# Fitting a helical minibinder to a bacterial RNase P protein

A phenylalanine on a short helix marks this site on the ribonuclease P protein component from Xanthomonadales. It lies near a proline and several leucines, with arginines around the edges. The effects described here come from a model that predicts structures, so both poses and outcomes were computed, and real binding may differ.

Target sequence: MAPATFPRAARLLTPRDFARLRNASRRIGTRHLTAEVAVRDTGGARLGLAVSRRVSKSAVHRNRIKRIARDSFRRHRGTLPAVDILVIARGSADHEDNPSLHAEFVRLWQRIAALNAADATGTMRD

Starting binder: SEEENARIVEELLAELARLMEEFAKDNPDSPALDQAADVYGYVTVEPKYNPSTAEEVEDAIEEVVEIIERYRAEKEAAEAAQ

Computed backbone of the complex, before any changes:
């Protein structure tokens, strides 16, 4: 039927899921967002979120950002390579309206996808 | 001292990780795990940019414990009503 919108397989949930990001990750940024990205061997893209009180002291505001992130990820997950992604919101994200945040997330996913494509064409063997 | 604080922070982060791993083992599909993971993510990866204090990690542990306890209470109440 309708696909599971954010299944367990697509989420970073346990300390083991985060371990690769702590030690061996690449940072990709946009104006309002930072992503730590780690390559997986198999499986689809997975998402974790870090929207801290430094972004907003309002839980309602933080939950808005997280909801938009999850919705955008669900819609674009199929275009992403096999990576773990931790999205960290900058403080400026709290001041963006919903359409602008959605556009920012789309830009983030595009940059992540482009990174893997560039690696495939430019970094193989001598 | 900064060295002692860093050691305390590492010990507290290890405690938080054990708490989450134990909960996840028995409750892999719980929405409480998703909520706890949000807390874990910001205290463990954010130190690459701003080191966490022991107090911040202690607060995170308390928050995760509260999330887990609320889930268990809600689950027991729902089962009793069924």
């Amino acid at each position: 039927m309708a696909p599971a919108t954010f299944p367990r397989a697509a989420r970073l949930l346990t300390p083991r899921d985060f371990a690769r990001l702590r030690n061996a990750s690449r940072r990709i940024g946009t104006r309002h967002l930072t992503a730590e990205v780690a390559v997986r061997d198999t499986g689809g893209a997975r998402l974790g979120l870090a929207v801290s009180r430094r972004v907003s002291k309002s839980a309602v505001h933080r939950n808005r950002i997280k909801r938009i992130a999850r919705d955008s990820f669900r819609r674009h997950r199929g275009t992403l390579p096999a990576v773990d992604i931790l999205v960290i919101a900058r403080g400026s994200a709290d001041h963006e309206d919903n359409p602008s945040l959605h556009a920012e997330f789309v830009r983030l996913w595009q940059r992540i996808a482009a990174l893997n494509a560039a690696d495939a064409t430019g970094t193989m063997r001598d | 001292s900064e060295e002692e604080n860093a050691r305390i922070v590492e010990e507290l982060l290890a405690e938080l990780a054990r708490l989450m791993e134990e909960f996840a083992k028995d409750n892999p599909d719980s929405p409480a795990l998703d909520q706890a993971a949000d807390v874990y993510g910001y205290v463990t990866v954010e130190p690459k940019y701003n080191p966490s204090t022991a107090e911040e990690v202690e607060d995170a542990i308390e928050e995760v414990v509260e999330i887990i306890e609320r889930y268990r209470a809600e689950k027991e109440a729902a089962e009793a009503a069924q």

The 82-residue binder initially met the target mostly through its second helix, with helix 1 resting on the target's P15. Each candidate was built from, and compared with, the best design so far, called the incumbent. All replacements were in the binder.

## Helix 2 and the target's strands

The first candidate combined D38->S with E56->D and ranked far higher, becoming the incumbent. D38 had formed salt bridges with the target's K66 and R70, whereas serine hydrogen-bonded to the target backbone at L49 and V51. A small hydroxyl plausibly let the helix settle against that stretch of chain. In helix 3, D56 kept the glutamate's salt bridge to the target's R54.

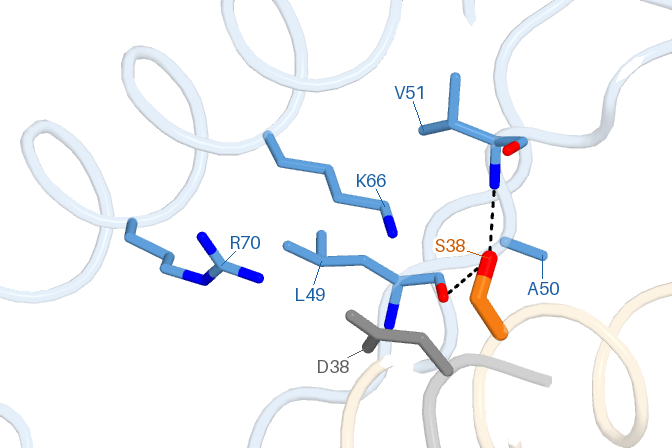
D38->S near the target's L49, V51, K66 and R70, with the old side chain gray, the new one orange and target residues blue. Only one of the repeated predictions is pictured each time, with dashes for its possible hydrogen bonds; the text follows the consensus of the predictions, so the two can differ.

With G41->M in helix 2, the modelled interface deteriorated sharply, and the incumbent stayed. Glycine had only grazed the target's F18, A50 and L86. Methionine reached the target's G48, L49 and L86, but the binder's A37 lost the phenylalanine and its S38 lost the bond to L49. The added bulk probably wedged the helix away.

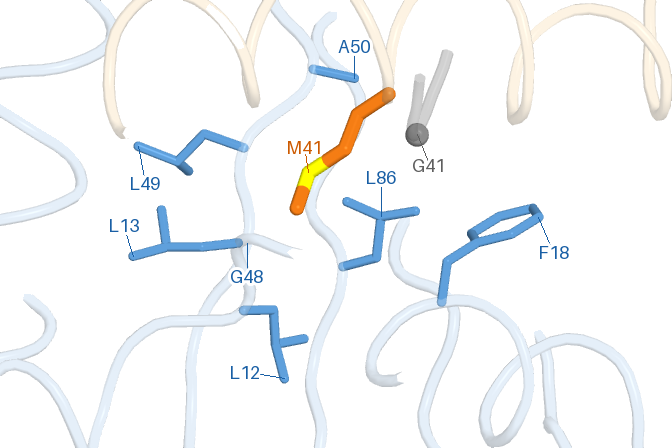
G41->M among the target's F18, G48, L49, A50 and L86.

The reversal D56->E left the ranking essentially unchanged, so aspartate was retained. Glutamate now only brushed the target's R54, suggesting that the salt bridge mattered little. Because this candidate differed from the start only at position 38, it also pointed to S38 as the source of the earlier gain.

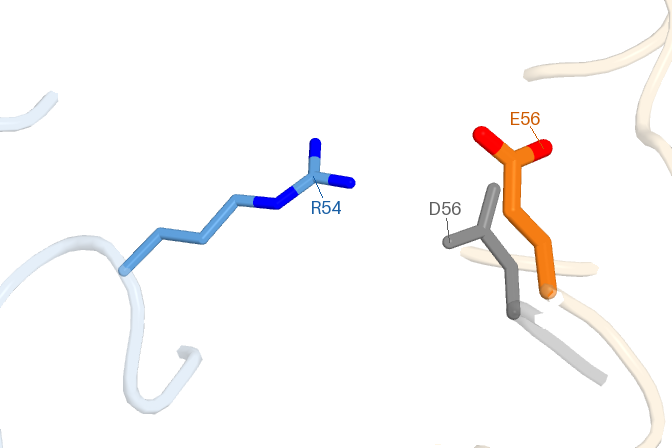
D56->E beside the target's R54.

Pairing Y42->S with K48->R, both in helix 2, was predicted to diminish binding, and neither was kept. Tyrosine had lain against the target's A50, S52, R54 and I88, a surface serine could hardly reach. The lysine had lacked a steady partner, while arginine brought its positive charge up against the target's R27. Lost packing, repulsion or both could have been responsible.

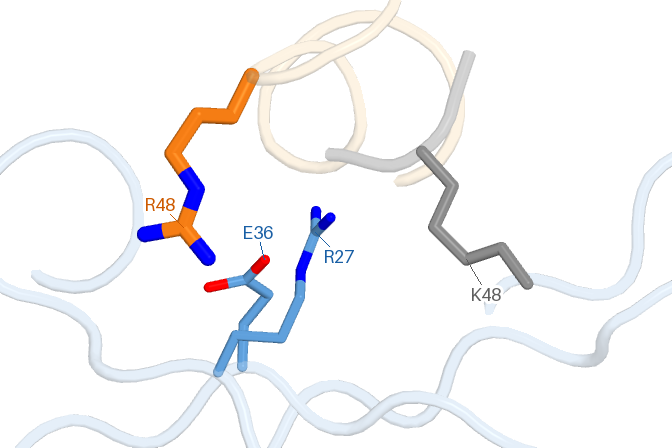
K48->R near the target's R27 and E36, with the old binder laid onto the new pose.

## The face around the target's P15 and R22

M20->W, in helix 1, ranked much lower and was dropped. Methionine had rested on the target's P15, but with tryptophan the model could not place the binder reliably. A rigid indole may have been too large here, though there were no dependable contacts to confirm that.

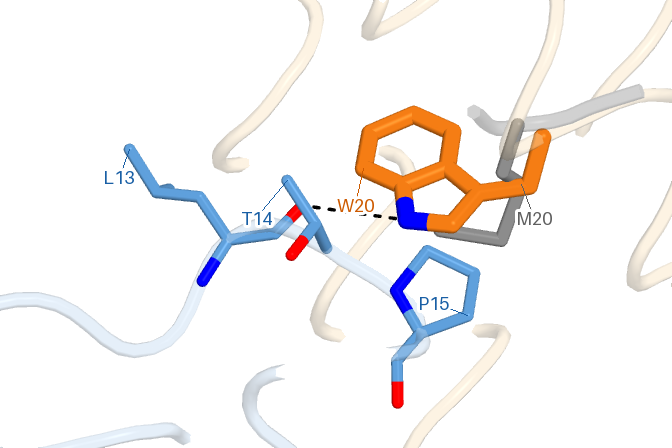
M20->W by the target's L13, T14 and P15.

The candidate carrying T44->S was predicted to bind more tightly and took over as incumbent. Both residues lay against the target's R22, but with serine the binder's backbone also hydrogen-bonded to it. Removing threonine's branching methyl may have let helix 2 approach more comfortably.

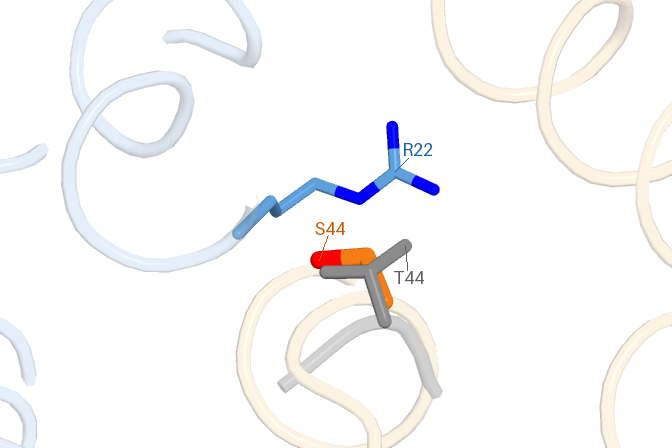
T44->S next to the target's R22.

Y40->L in helix 2, together with D56->H, was predicted to weaken binding greatly, so both were discarded. Leucine still touched the target's P15 and F18, as tyrosine had, while histidine gave up the salt bridge to R54. The binder's E21 and S44 also lost their hydrogen bonds to the target. Since that salt bridge had seemed dispensable, the missing aromatic ring was the likelier cause, although it was not isolated.

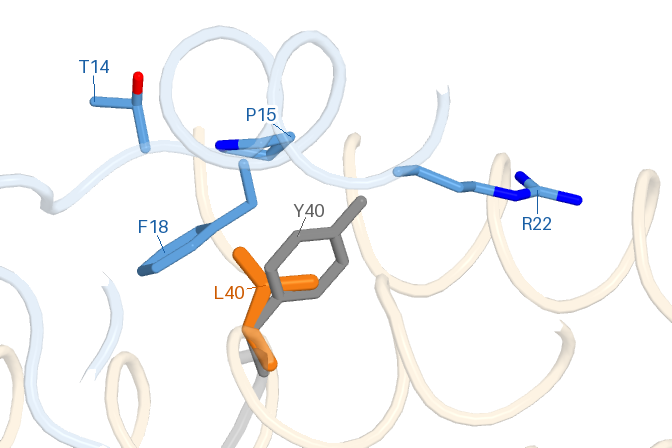
Y40->L facing the target's P15, F18 and R22.

The modelled interface deteriorated severely with M20->V and S44->D, and the incumbent stood. Valine remained on the target's P15. Aspartate formed a salt bridge with the target's R22, but the backbone hydrogen bond disappeared, as did the bridge from the binder's E10 to that arginine. The new charge may merely have displaced an existing partner, though the shorter valine could also have contributed.

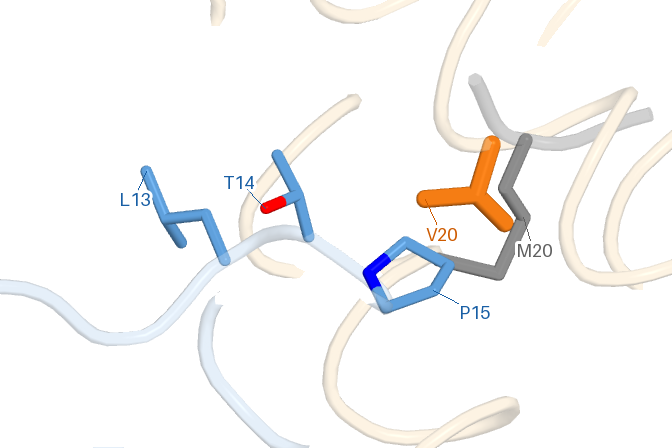
M20->V by the target's L13, T14 and P15.

Next, D34->N with Y40->I ranked far lower and was set aside. These helix 2 replacements removed the charge that had paired with the target's R70 and the ring that had covered its P15 and F18. No trustworthy pose emerged, so the contacts could not separate their effects.

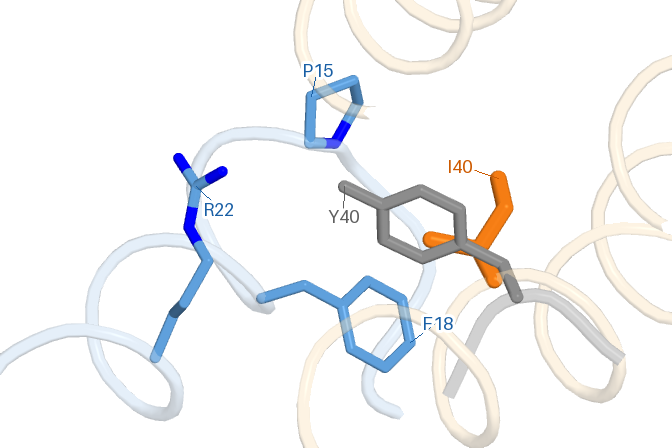
Y40->I near the target's P15, F18 and R22.

## Hydrophobic contacts along helix 2

V45->I and S52->F together were predicted to boost binding, and this candidate became the incumbent. Isoleucine kept valine's contacts with the target's L21, E36 and L86 and extended to R22, while the binder's E46 gained a salt bridge to R27. The binder's loop position 52 had no consistent target contact before or after. Better filling at position 45 was therefore a reasonable explanation, but neither replacement was tested alone.

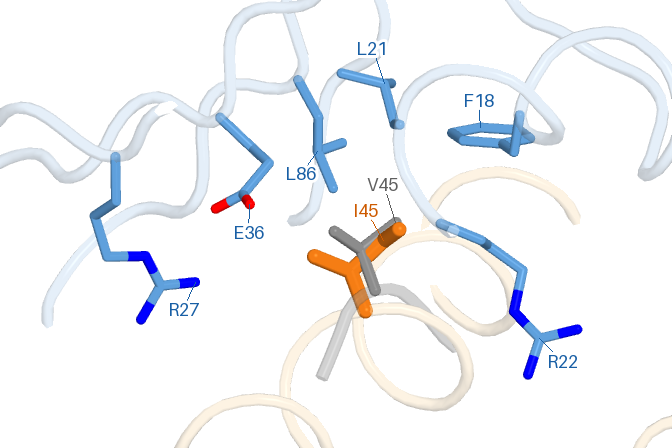
V45->I among the target's L21, R22, E36 and L86.

A candidate with L13->E in helix 1 and Y42->H was predicted to bind far more weakly and went no further. The binder's leucine had just grazed the target's R22, and glutamate found no stable partner. Histidine scarcely reached the target's I88, on which tyrosine had rested. Reduced packing was one possible cause; another was that a charge in place of leucine disturbed the binder's own fold.

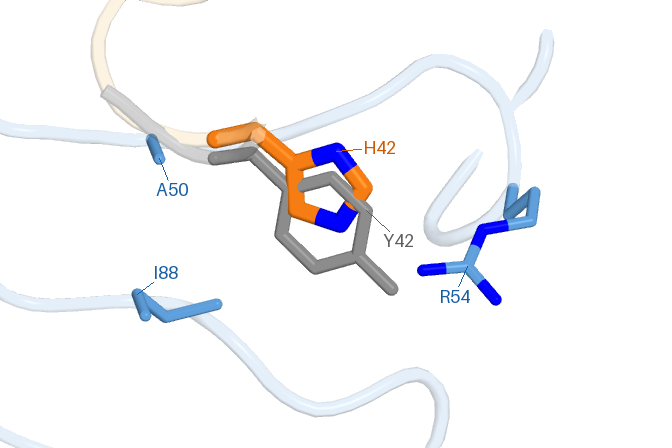
Y42->H near the target's A50, R54 and I88.

For A37->L, the ranking fell steeply, leaving alanine in place. Both side chains touched the target's L13 and F18. With leucine, however, the binder's A17 left the target's P15, and its E21 and P28 lost hydrogen bonds to R16 and R8. New contacts at the binder's S38 did not compensate, and the larger residue seemed to have pried one side of the interface open.

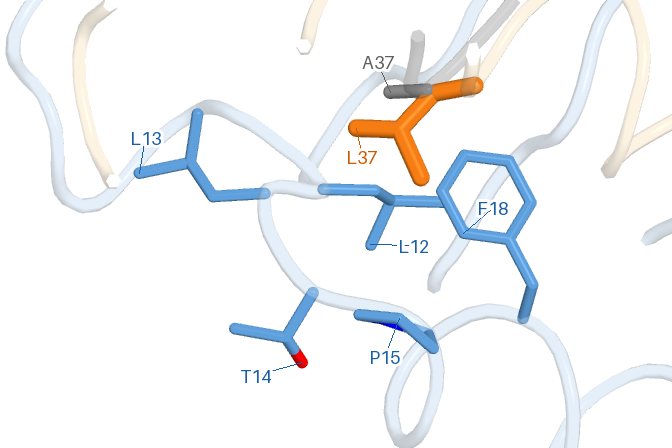
A37->L against the target's L13, P15 and F18.

Y40->H alone made the modelled interface deteriorate markedly and was not adopted. Histidine still met the target's P15 and F18, but the binder's E10, E21 and D34 lost polar contacts with R22, R16 and R70, respectively. A smaller, more polar ring evidently did not substitute for tyrosine, perhaps because the broad ring helped set the whole pose.

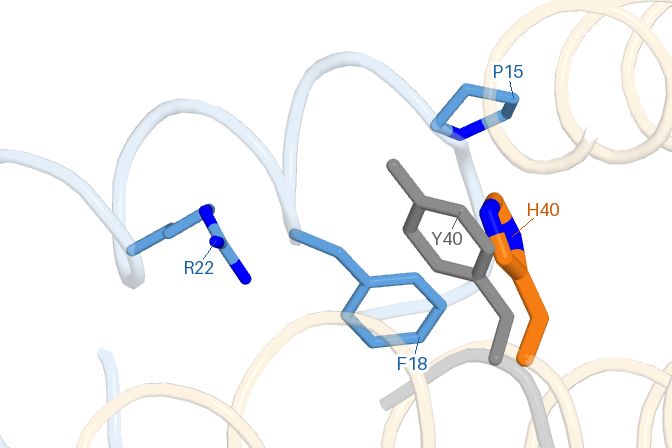
Y40->H facing the target's P15, F18 and R22.

## The patch beside E36 and the helix 1 edge

I45->D ranked far below the incumbent, which was retained. Isoleucine had filled the space between the target's L21, R22, E36 and L86. Aspartate touched I88 instead and placed a negative charge near the target's E36, probably adding repulsion to the loss of hydrophobic packing.

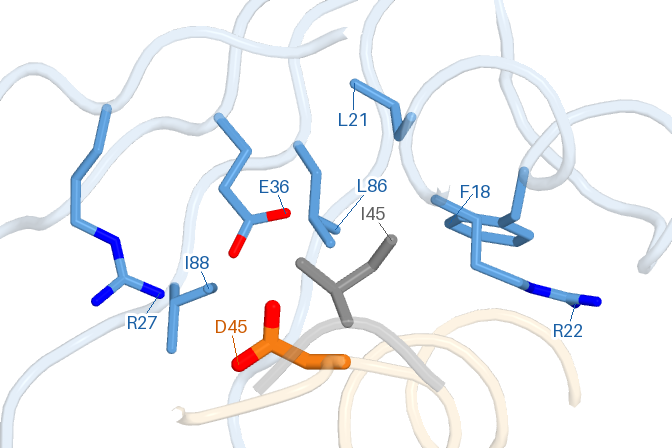
I45->D among the target's L21, E36, L86 and I88.

In helix 1, E21->F was predicted to diminish binding and was left out. Glutamate had lain along the target's P15 and R16 and hydrogen-bonded to the arginine's backbone. Phenylalanine could not accept that bond and only skimmed the proline, so its extra hydrophobic surface apparently went unused.

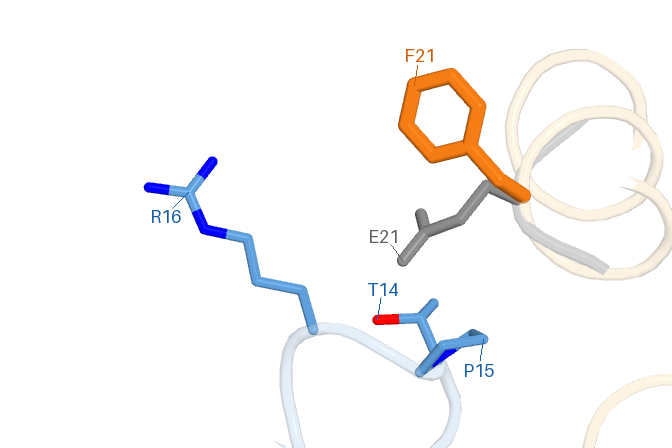
E21->F beside the target's T14, P15 and R16.

With I45->R, the binder was predicted to bind more weakly, and isoleucine stayed. Arginine touched the target's E36, L86 and I88, but lost L21 and R22 and formed no salt bridge with E36. The penalty was milder than with aspartate, consistent with a longer chain preserving some packing and avoiding a like-charge clash with that glutamate.

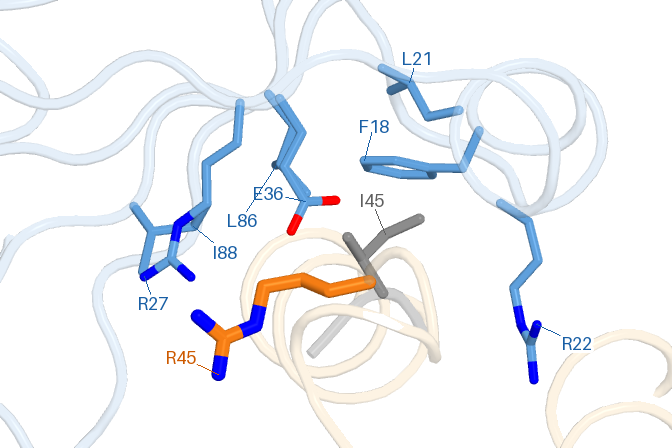
I45->R among the target's L21, R22, E36, L86 and I88.

## The whole interface

The best design carried D38->S, E56->D, T44->S, V45->I and S52->F. It ranked far higher than the start, and its interface was predicted with confidence.

Final binder: SEEENARIVEELLAELARLMEEFAKDNPDSPALDQAASVYGYVSIEPKYNPFTAEDVEDAIEEVVEIIERYRAEKEAAEAAQ

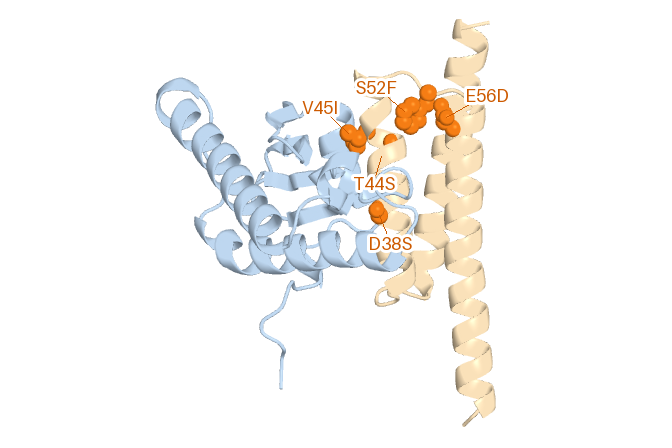
The final complex, with the target pale blue, the binder pale orange and side chains that differ from the start as orange spheres.

The predictions favored a second helix that sat close to the target on small residues: alanine at 37, glycine at 41, and serines at 38 and 44. S38 bonded to the target backbone, while S44 accompanied a backbone bond to the target's R22. Larger side chains were favored at particular spots, namely tyrosine at 40 over the target's P15 and F18, and an aliphatic residue at 45 against its L21 and L86. Tyrosine at 42 probably belonged with them, although it was only ever replaced alongside another residue.

At the edges, the predictions favored methionine at binder position 20 and a hydrogen-bonding glutamate at 21, while either acidic residue served at 56. They disfavored bulk at 37 and 41, large rings at 20 and 21, histidine at 40 and either charge at 45. Despite the target's many arginines, close fit appeared to count for more than added negative charge.